Mutating a minibinder against a Brachyspira DUF1599 protein

The target is a DUF1599 domain-containing protein from Brachyspira.

Target sequence: MNTMNKEEQIKEWFNSLYEDFYIADITDIECLKSNIRSFKTNLKKQYKDFMAHNLKDLFMRSIGFLITKYKKDEYLILKQLETLLIKKNKDYNNSFDRTVDEYGYVVIAIRLEDKINRLNNLIKNNNEVKDESIEDTLLDIAGYSVLSLIYLENKELSND

Starting binder sequence: MSENDIVVLIEIEKHSDGSYSIKAYINLESRPREDVGAKDKKELLETLEEVLEWVVETVKKLL

Predicted starting complex, target first:
């Protein structure tokens, strides 16, 4: 619909966030699992508005988890995520949107479930020397939430 | 309210288009842990049963 490229859409999403952003309640992995469970339920029914609510809550709780449990600075972690998404979009030529276009919304559920399962294992095993950290996994969950929200918004504006 | 209490709030809303939503909150958290829709009364009751099962499992983990 709009003429903004993906980088501009990511920047605008984070710019608009500061009007409505607030730190989520103290959260744990069960909160994230519940958000993903609800998302999958709404996806099976194709209820896009509820899917978006689930993703926004998932984003807020993932960032809240980083801030409250891993003592990250709110401003810095949000800027880190924005930068990461812009860089990955350039490196992979918007592969997220193309994959969802090709396979449907189920891609989102698969990506989120893979990440929550990894997060669960990392927390239970406490393996601090592994390739992927808990913090990186939380950022990935938050990142997929943002990309999915932008994707859903684009689809609504295009009247498909 | 005691810090050891477990509070579960379930909000069921009927929307003007005839659809419903179910939201479930634990311990007065500002965001729901469950947030799902239902298109009609039959789906609402089926979905509510699923949410209540989730509530039981969640309460077990908090005990």

Nothing here is measured; every structure and every effect on binding is a model's prediction.

Suppose the binder has alanine in place of Gly37, in its third strand: what happens to binding? Predicted binding stays about the same. The backbone keeps its hydrogen bond to target Asn42 but loses the one to Lys45, while the new methyl group rests against target Tyr47 and Phe50. Binder Asp35 also reaches that phenylalanine. Gains and losses may cancel, and the starting design remains the current lead.

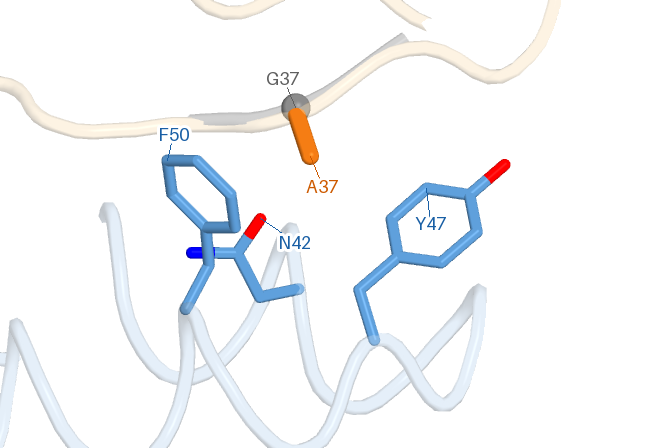
Alanine (orange) in place of binder Gly37 (gray), with target Asn42, Tyr47 and Phe50 in blue. In every panel, a dashed line is a polar contact in that particular model; the text follows the consensus of the predictions, so the two can differ.

How does glutamine in place of Val36, on the same strand, look for binding? Unremarkable, with predicted binding essentially unchanged. Valine lies against target Ser38, Thr41 and Asn42, whereas the longer, polar glutamine touches only Thr41. The position seems to tolerate some loss of packing, but the mutation is not kept.

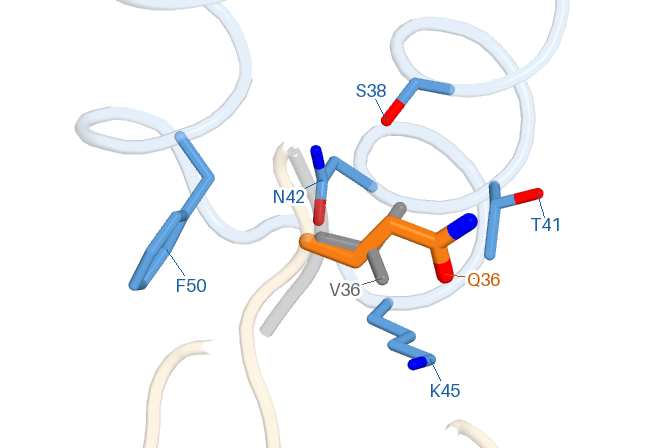
Glutamine in place of binder Val36, with target Ser38, Thr41 and Asn42.

True or false: relative to the current lead, glutamate in place of Arg31, in a binder loop, would favor binding? False; it is predicted to disfavor binding. Arginine lies against target Tyr22, Asp57 and Met60, with a salt bridge to Asp57 and a backbone hydrogen bond to Arg61. The mutant cannot be placed reliably on the target and is dropped. Repulsion between glutamate and target Asp57 is a plausible cause.

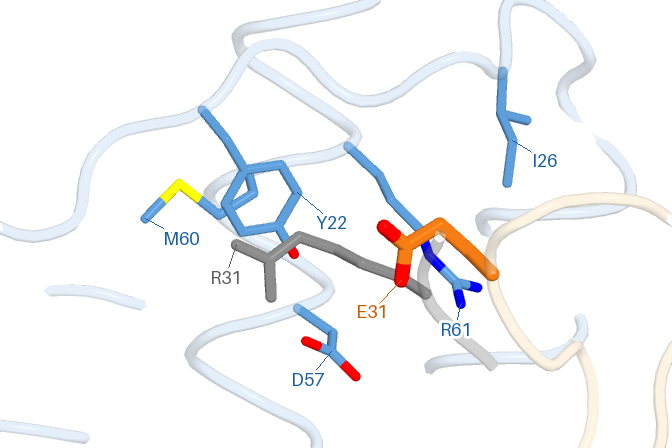
Glutamate in place of binder Arg31, with target Tyr22, Asp57, Met60 and Arg61.

Is there any binding benefit from lysine in place of Arg33, in the third strand? None; it is a predicted liability. Arginine touches target Cys31, while the lysine mutant has no dependable bound structure. Both residues are positive, so arginine's reach or flat end group may matter, though its contact does little to explain the loss. Arginine stays.

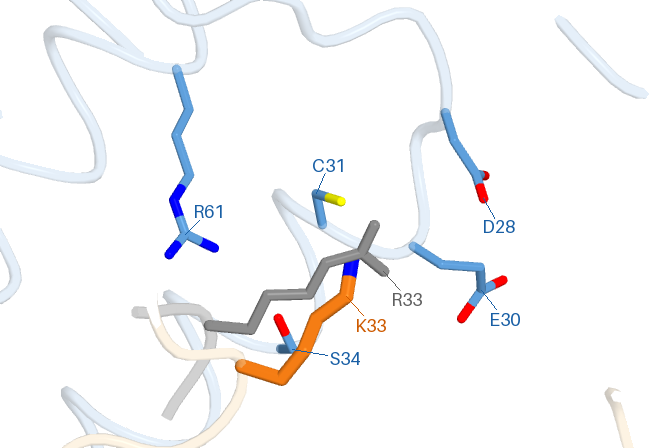
Lysine in place of binder Arg33, with target Asp28, Glu30 and Cys31.

Is it true that phenylalanine in place of Lys39, in the loop after the third strand, makes a poorer binder than the current lead? No, predicted binding is comparable. A backbone hydrogen bond to target Tyr47 gives way to ring packing against Tyr47 and Phe50. Binder Glu43 gains a salt bridge to target Lys45, while binder Arg31 stops packing against target Asp57. The exchange appears even, and lysine is retained.

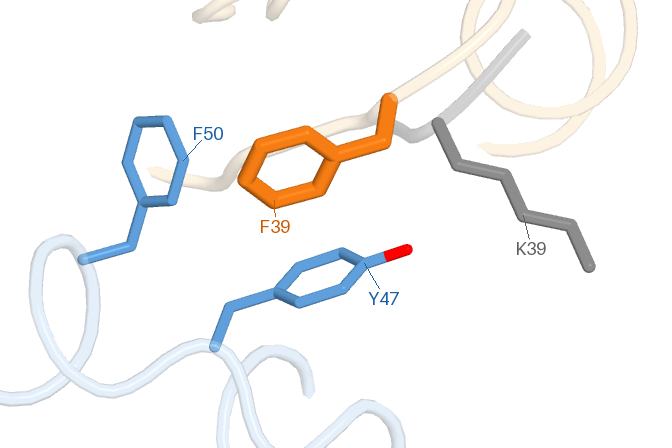
Phenylalanine in place of binder Lys39, with target Tyr47 and Phe50.

What is the net effect of methionine in place of Asp35, in the third strand? No net effect on binding is predicted. Backbone hydrogen bonds to target Ser38, Asn42 and Asn54 persist. Methionine removes a negative charge near target Asp57 and reaches Phe50 and His53, and binder Arg33 adds a backbone hydrogen bond to target Asn35. These seemingly helpful changes leave the tie unexplained, and the mutant is set aside.

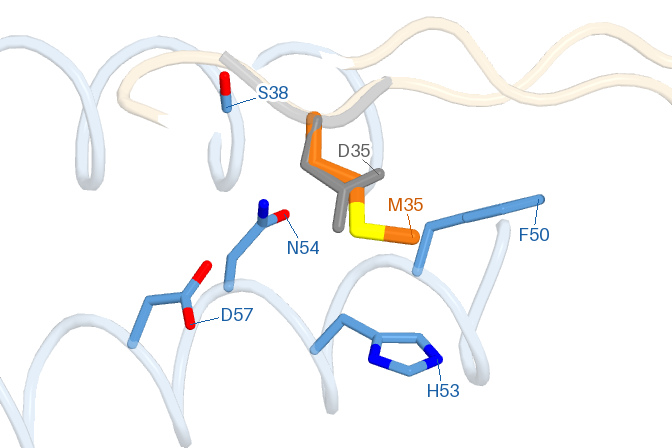
Methionine in place of binder Asp35, with target Phe50, His53 and Asp57.

With arginine in place of Glu34, also in the third strand, what happens to binding? Predicted binding increases greatly, and this mutant becomes the current lead. Glutamate forms a salt bridge with target Arg37 and a hydrogen bond to Ser38. Arginine keeps the hydrogen bond, still lies against target Arg37 despite their like charges, and also touches Ser34.

Meanwhile, Glu50 and Glu57 on the binder's helix form salt bridges with target Arg37, Glu50 giving up a backbone hydrogen bond to it. These new pairings may outweigh both the repulsion and binder Arg31's lost packing against target Asp57. A charge reversal is best judged together with its neighbors.

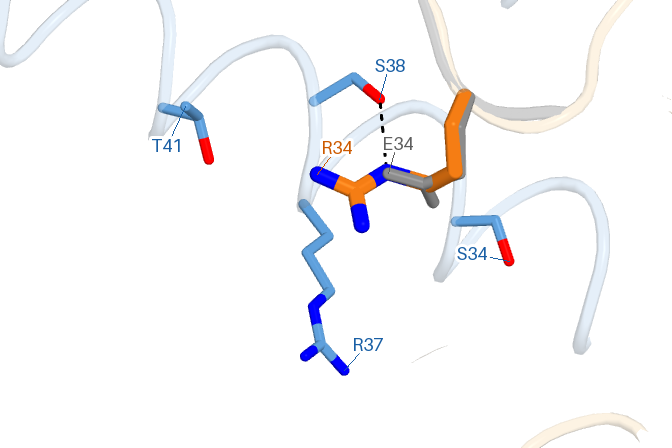
Arginine in place of binder Glu34, with target Ser34, Arg37 and Ser38.

How does binding look with glutamine in place of His15, leucine in place of Arg31 and tyrosine in place of Asp35? Promising: predicted binding improves, and all three pass into the current lead. Position 15, in the first strand, has no lasting target contact before or after. Arg31 touches target Ala24 and pairs with Asp57; leucine instead nestles against Tyr22, Met60 and Arg61, taking over from binder Pro32 in making a backbone hydrogen bond to that arginine. Target Arg61 also gains a salt bridge with binder Glu29, though it now lies near the positive binder Arg33.

Tyrosine preserves the backbone bonds at position 35, adds packing against target Phe50 and His53, and hydrogen bonds to the histidine. Better coverage of nonpolar surface may explain the gain, but no single mutation can take the credit.

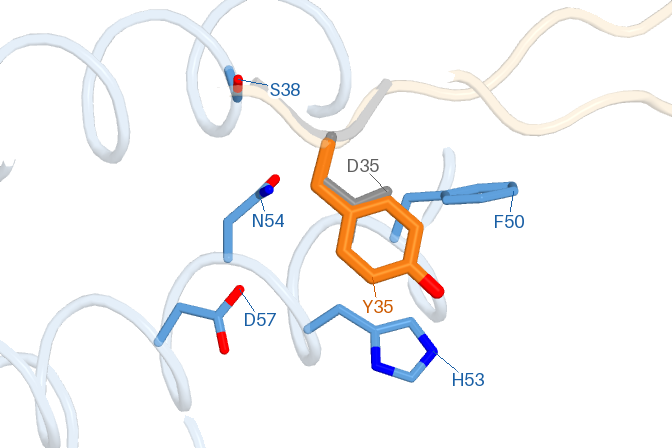
Tyrosine in place of binder Asp35, with target Phe50, His53 and Asn54.

True or false: tyrosine in place of Gly37 would favor binding? False; modelled binding weakens, so glycine stays. Like alanine, tyrosine meets target Tyr47 and Phe50 and loses the backbone hydrogen bond to Lys45. Farther away, binder Glu29 loses its salt bridge to target Arg61, and binder Leu31 leaves target Met60. Fitting the large ring may shift the binder enough to loosen that loop.

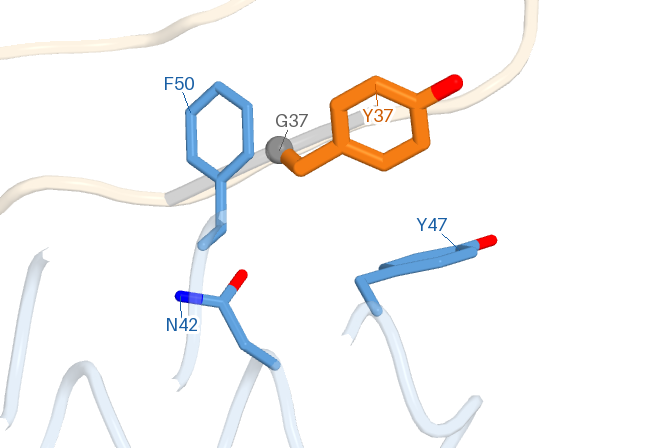
Tyrosine in place of binder Gly37, with target Asn42, Tyr47 and Phe50.

Does binding benefit from leucine in place of Glu43, on the binder's helix? No, it is predicted to suffer, and the mutation is discarded. Glutamate lies against target Lys45 and Tyr47, forming a salt bridge with the first and a hydrogen bond with the second. Leucine's side chain can make neither and only grazes them, which probably explains the loss. Binder Lys39 gains packing against target Tyr47, but binder Lys61 loses it against target Glu30.

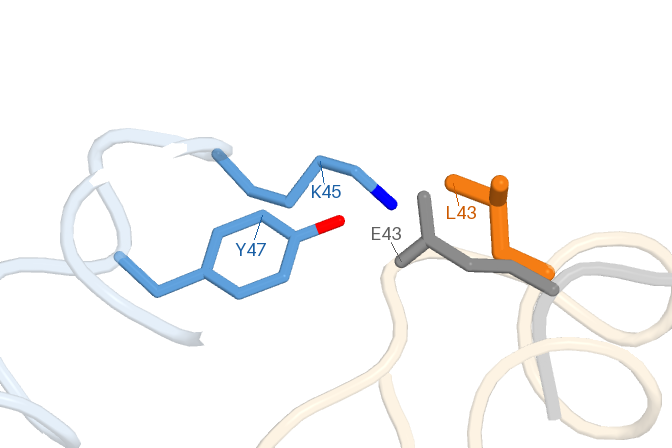
Leucine in place of binder Glu43, with target Lys45 and Tyr47.

Is it true that the helix mutant with glutamine in place of Trp54 binds more poorly than the current lead? Yes, according to the prediction. Tryptophan covers target Ser34 and Arg37 and hydrogen bonds to the serine; glutamine keeps only the Arg37 contact. Binder Arg34 also parts from target Ser34, and binder Glu50 loses its salt bridge, although binder Pro32 regains its backbone bond to target Arg61. The broad ring may organize this patch, and it is retained.

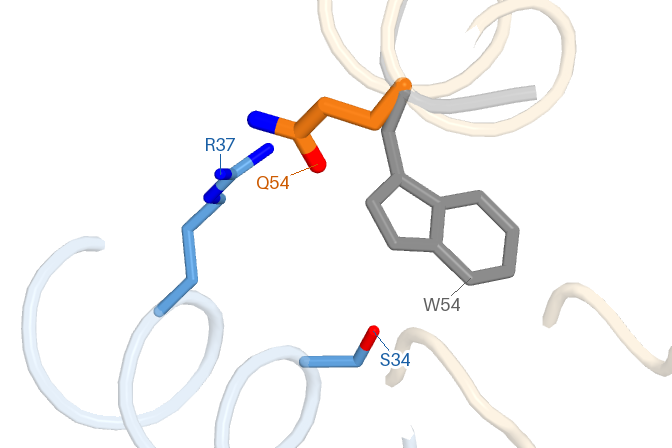
Glutamine in place of binder Trp54, with target Ser34 and Arg37.

What is the net effect of glycine in place of Ala38, in the third strand? A large net loss in predicted binding, so alanine stays. Alanine only brushes target Tyr47, yet the mutant yields no trustworthy bound arrangement. The contacts do not account for this. Glycine's flexibility may unsettle the strand whose backbone bonds to the target.

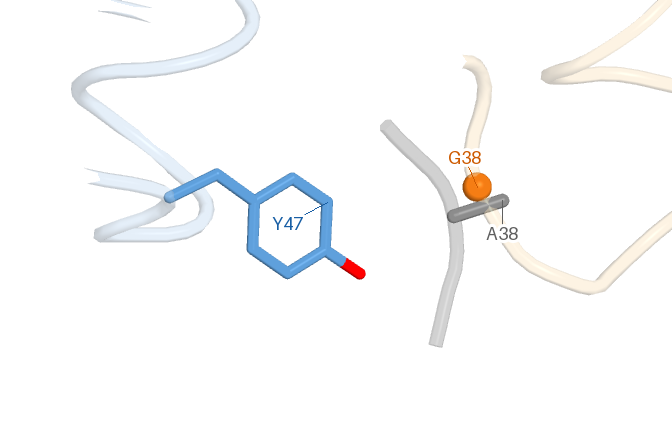
Glycine in place of binder Ala38, with target Tyr47.

Suppose the current lead has tryptophan in place of Gly37: what happens to binding? Computed binding falls sharply, and the mutant is dropped. Tryptophan keeps the backbone hydrogen bonds to target Asn42 and Lys45 and reaches Tyr47 and Phe50. However, packing is lost between binder Val36 and target Asn42, and between binder Glu43 and target Tyr47. With alanine neutral in the starting design, tyrosine worse and tryptophan far worse, limited room is the likely explanation.

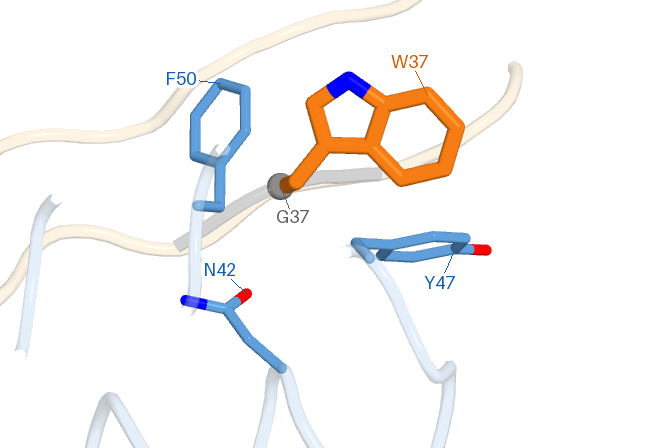
Tryptophan in place of binder Gly37, with target Asn42, Tyr47 and Phe50.

How do histidine in place of Leu31, glutamine in place of Arg34 and proline in place of Tyr35 look for binding? Very poor; predicted binding deteriorates badly, and none is kept. The original residues span the site, touching target Tyr22 and Met60, Ser34 and Arg37, and Phe50 and His53, respectively. The mutant's position on the target is uncertain. Proline lacks a backbone amide hydrogen and may disrupt the strand's bonding, but its effect cannot be separated from the others.

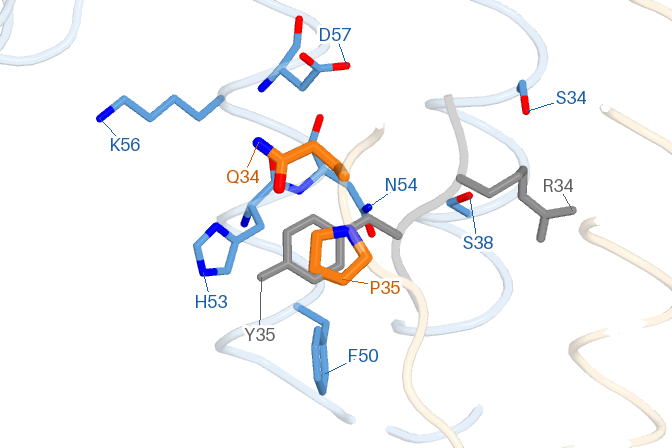
Proline in place of binder Tyr35 and glutamine in place of Arg34, with target Ser34, Ser38, Phe50 and His53.

True or false: leucine in place of Tyr35 would favor binding? False; predicted binding is largely unaffected. Leucine keeps the backbone bonds and the packing against target Phe50 and His53, losing the hydrogen bond to His53. Binder Gln15 now touches target Phe50, and binder Ser30 touches and hydrogen bonds to target Tyr22. Tyrosine stays, though its hydroxyl appears dispensable or readily compensated for.

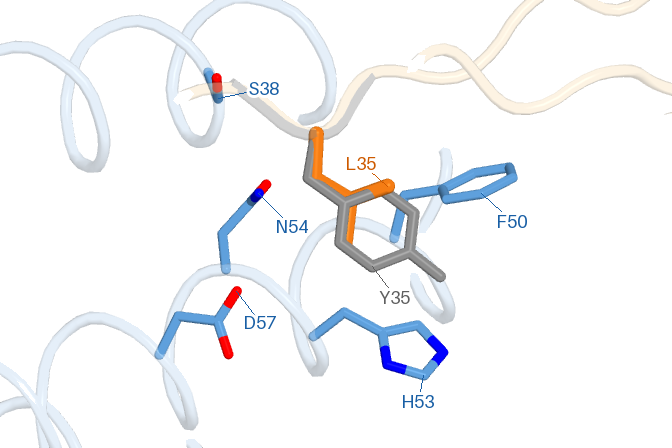
Leucine in place of binder Tyr35, with target Phe50, His53 and Asn54.

Is there any binding benefit from lysine in place of Leu28, in the loop before the third strand? Yes, a predicted benefit, and the mutation joins the current lead. Neither residue makes sustained contact with the target, and the only new contact is between binder Ser30 and target Tyr22. Lysine may suit an exposed loop better or subtly reposition it, but the contacts do not settle the cause.

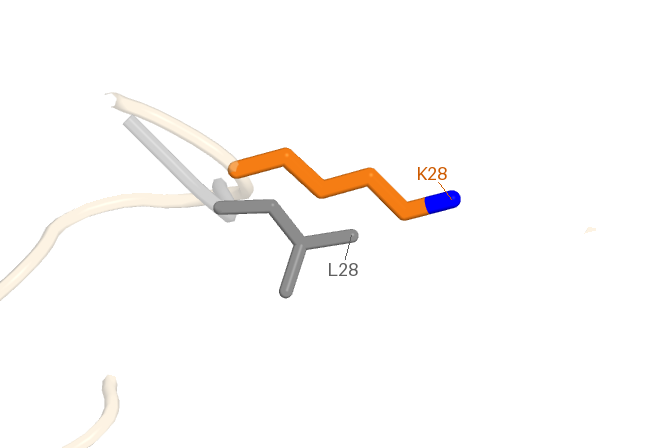
Lysine in place of binder Leu28, with no target residue near enough to be drawn.

Is it true that a mutant with glutamate in place of Ser21, isoleucine in place of Tyr35 and serine in place of Glu43 binds more poorly than the current lead? Yes, it is predicted to bind far more poorly and is rejected. Position 21, in the second strand, still touches target Phe50. Isoleucine keeps the backbone bonds and contact with target His53 but loses Phe50. Serine hydrogen bonds to target Tyr47 but lacks glutamate's packing and salt bridge to Lys45.

Binder Glu29, Ser30 and Leu31 also lose contacts with target Arg61, Tyr22 and Met60, respectively, while binder Pro32 and Lys39 gain contacts. The lost Lys45 bridge echoes the leucine mutant at position 43, but any of these mutations could contribute.

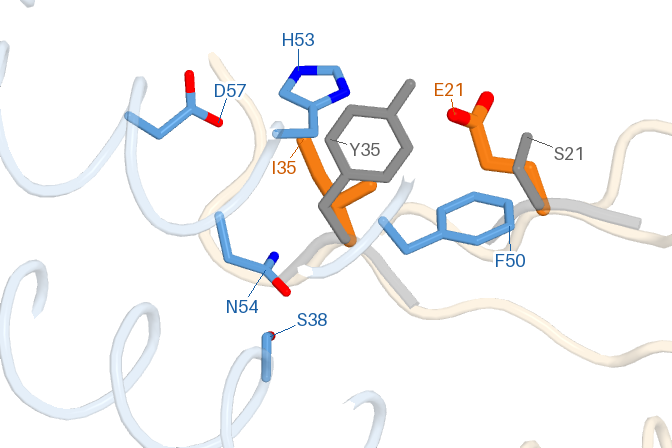
Isoleucine in place of binder Tyr35 and glutamate in place of Ser21, with target Phe50, His53 and Asn54.

The best design overall carries Gln15, Lys28, Leu31, Arg34 and Tyr35. It is predicted to bind far better than the starting design, with a confidently modelled interface.

Final binder sequence: MSENDIVVLIEIEKQSDGSYSIKAYINKESLPRRYVGAKDKKELLETLEEVLEWVVETVKKLL

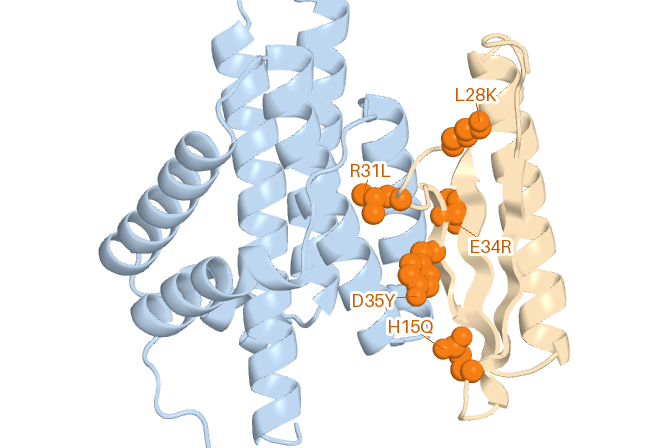
The final complex, with the target pale blue, the binder pale orange and side chains that differ from the start as orange spheres.

The predictions favor a binder whose third strand offers backbone hydrogen bonds to target Ser38, Asn42 and Asn54. On that strand, they prefer arginine to lysine at 33 and, strongly, arginine to glutamate at 34. Tyrosine or leucine at 35 covers target Phe50 and His53, valine or glutamine serves at 36, and a small residue suits 37. In the preceding loop, Lys28 helps, apparently indirectly, while Leu31, introduced alongside other mutations, meets target Tyr22 and Met60.

On the binder's helix, the predictions favor glutamate at 43 for target Lys45 and Tyr47, and tryptophan at 54 for target Ser34 and Arg37, with binder Glu50 and Glu57 pairing with that arginine. They disfavor bulky rings at 37, glycine at 38, glutamate at 31 and giving up Glu43 or Trp54. Proline at 35 is suspect too, though it appears only in combination.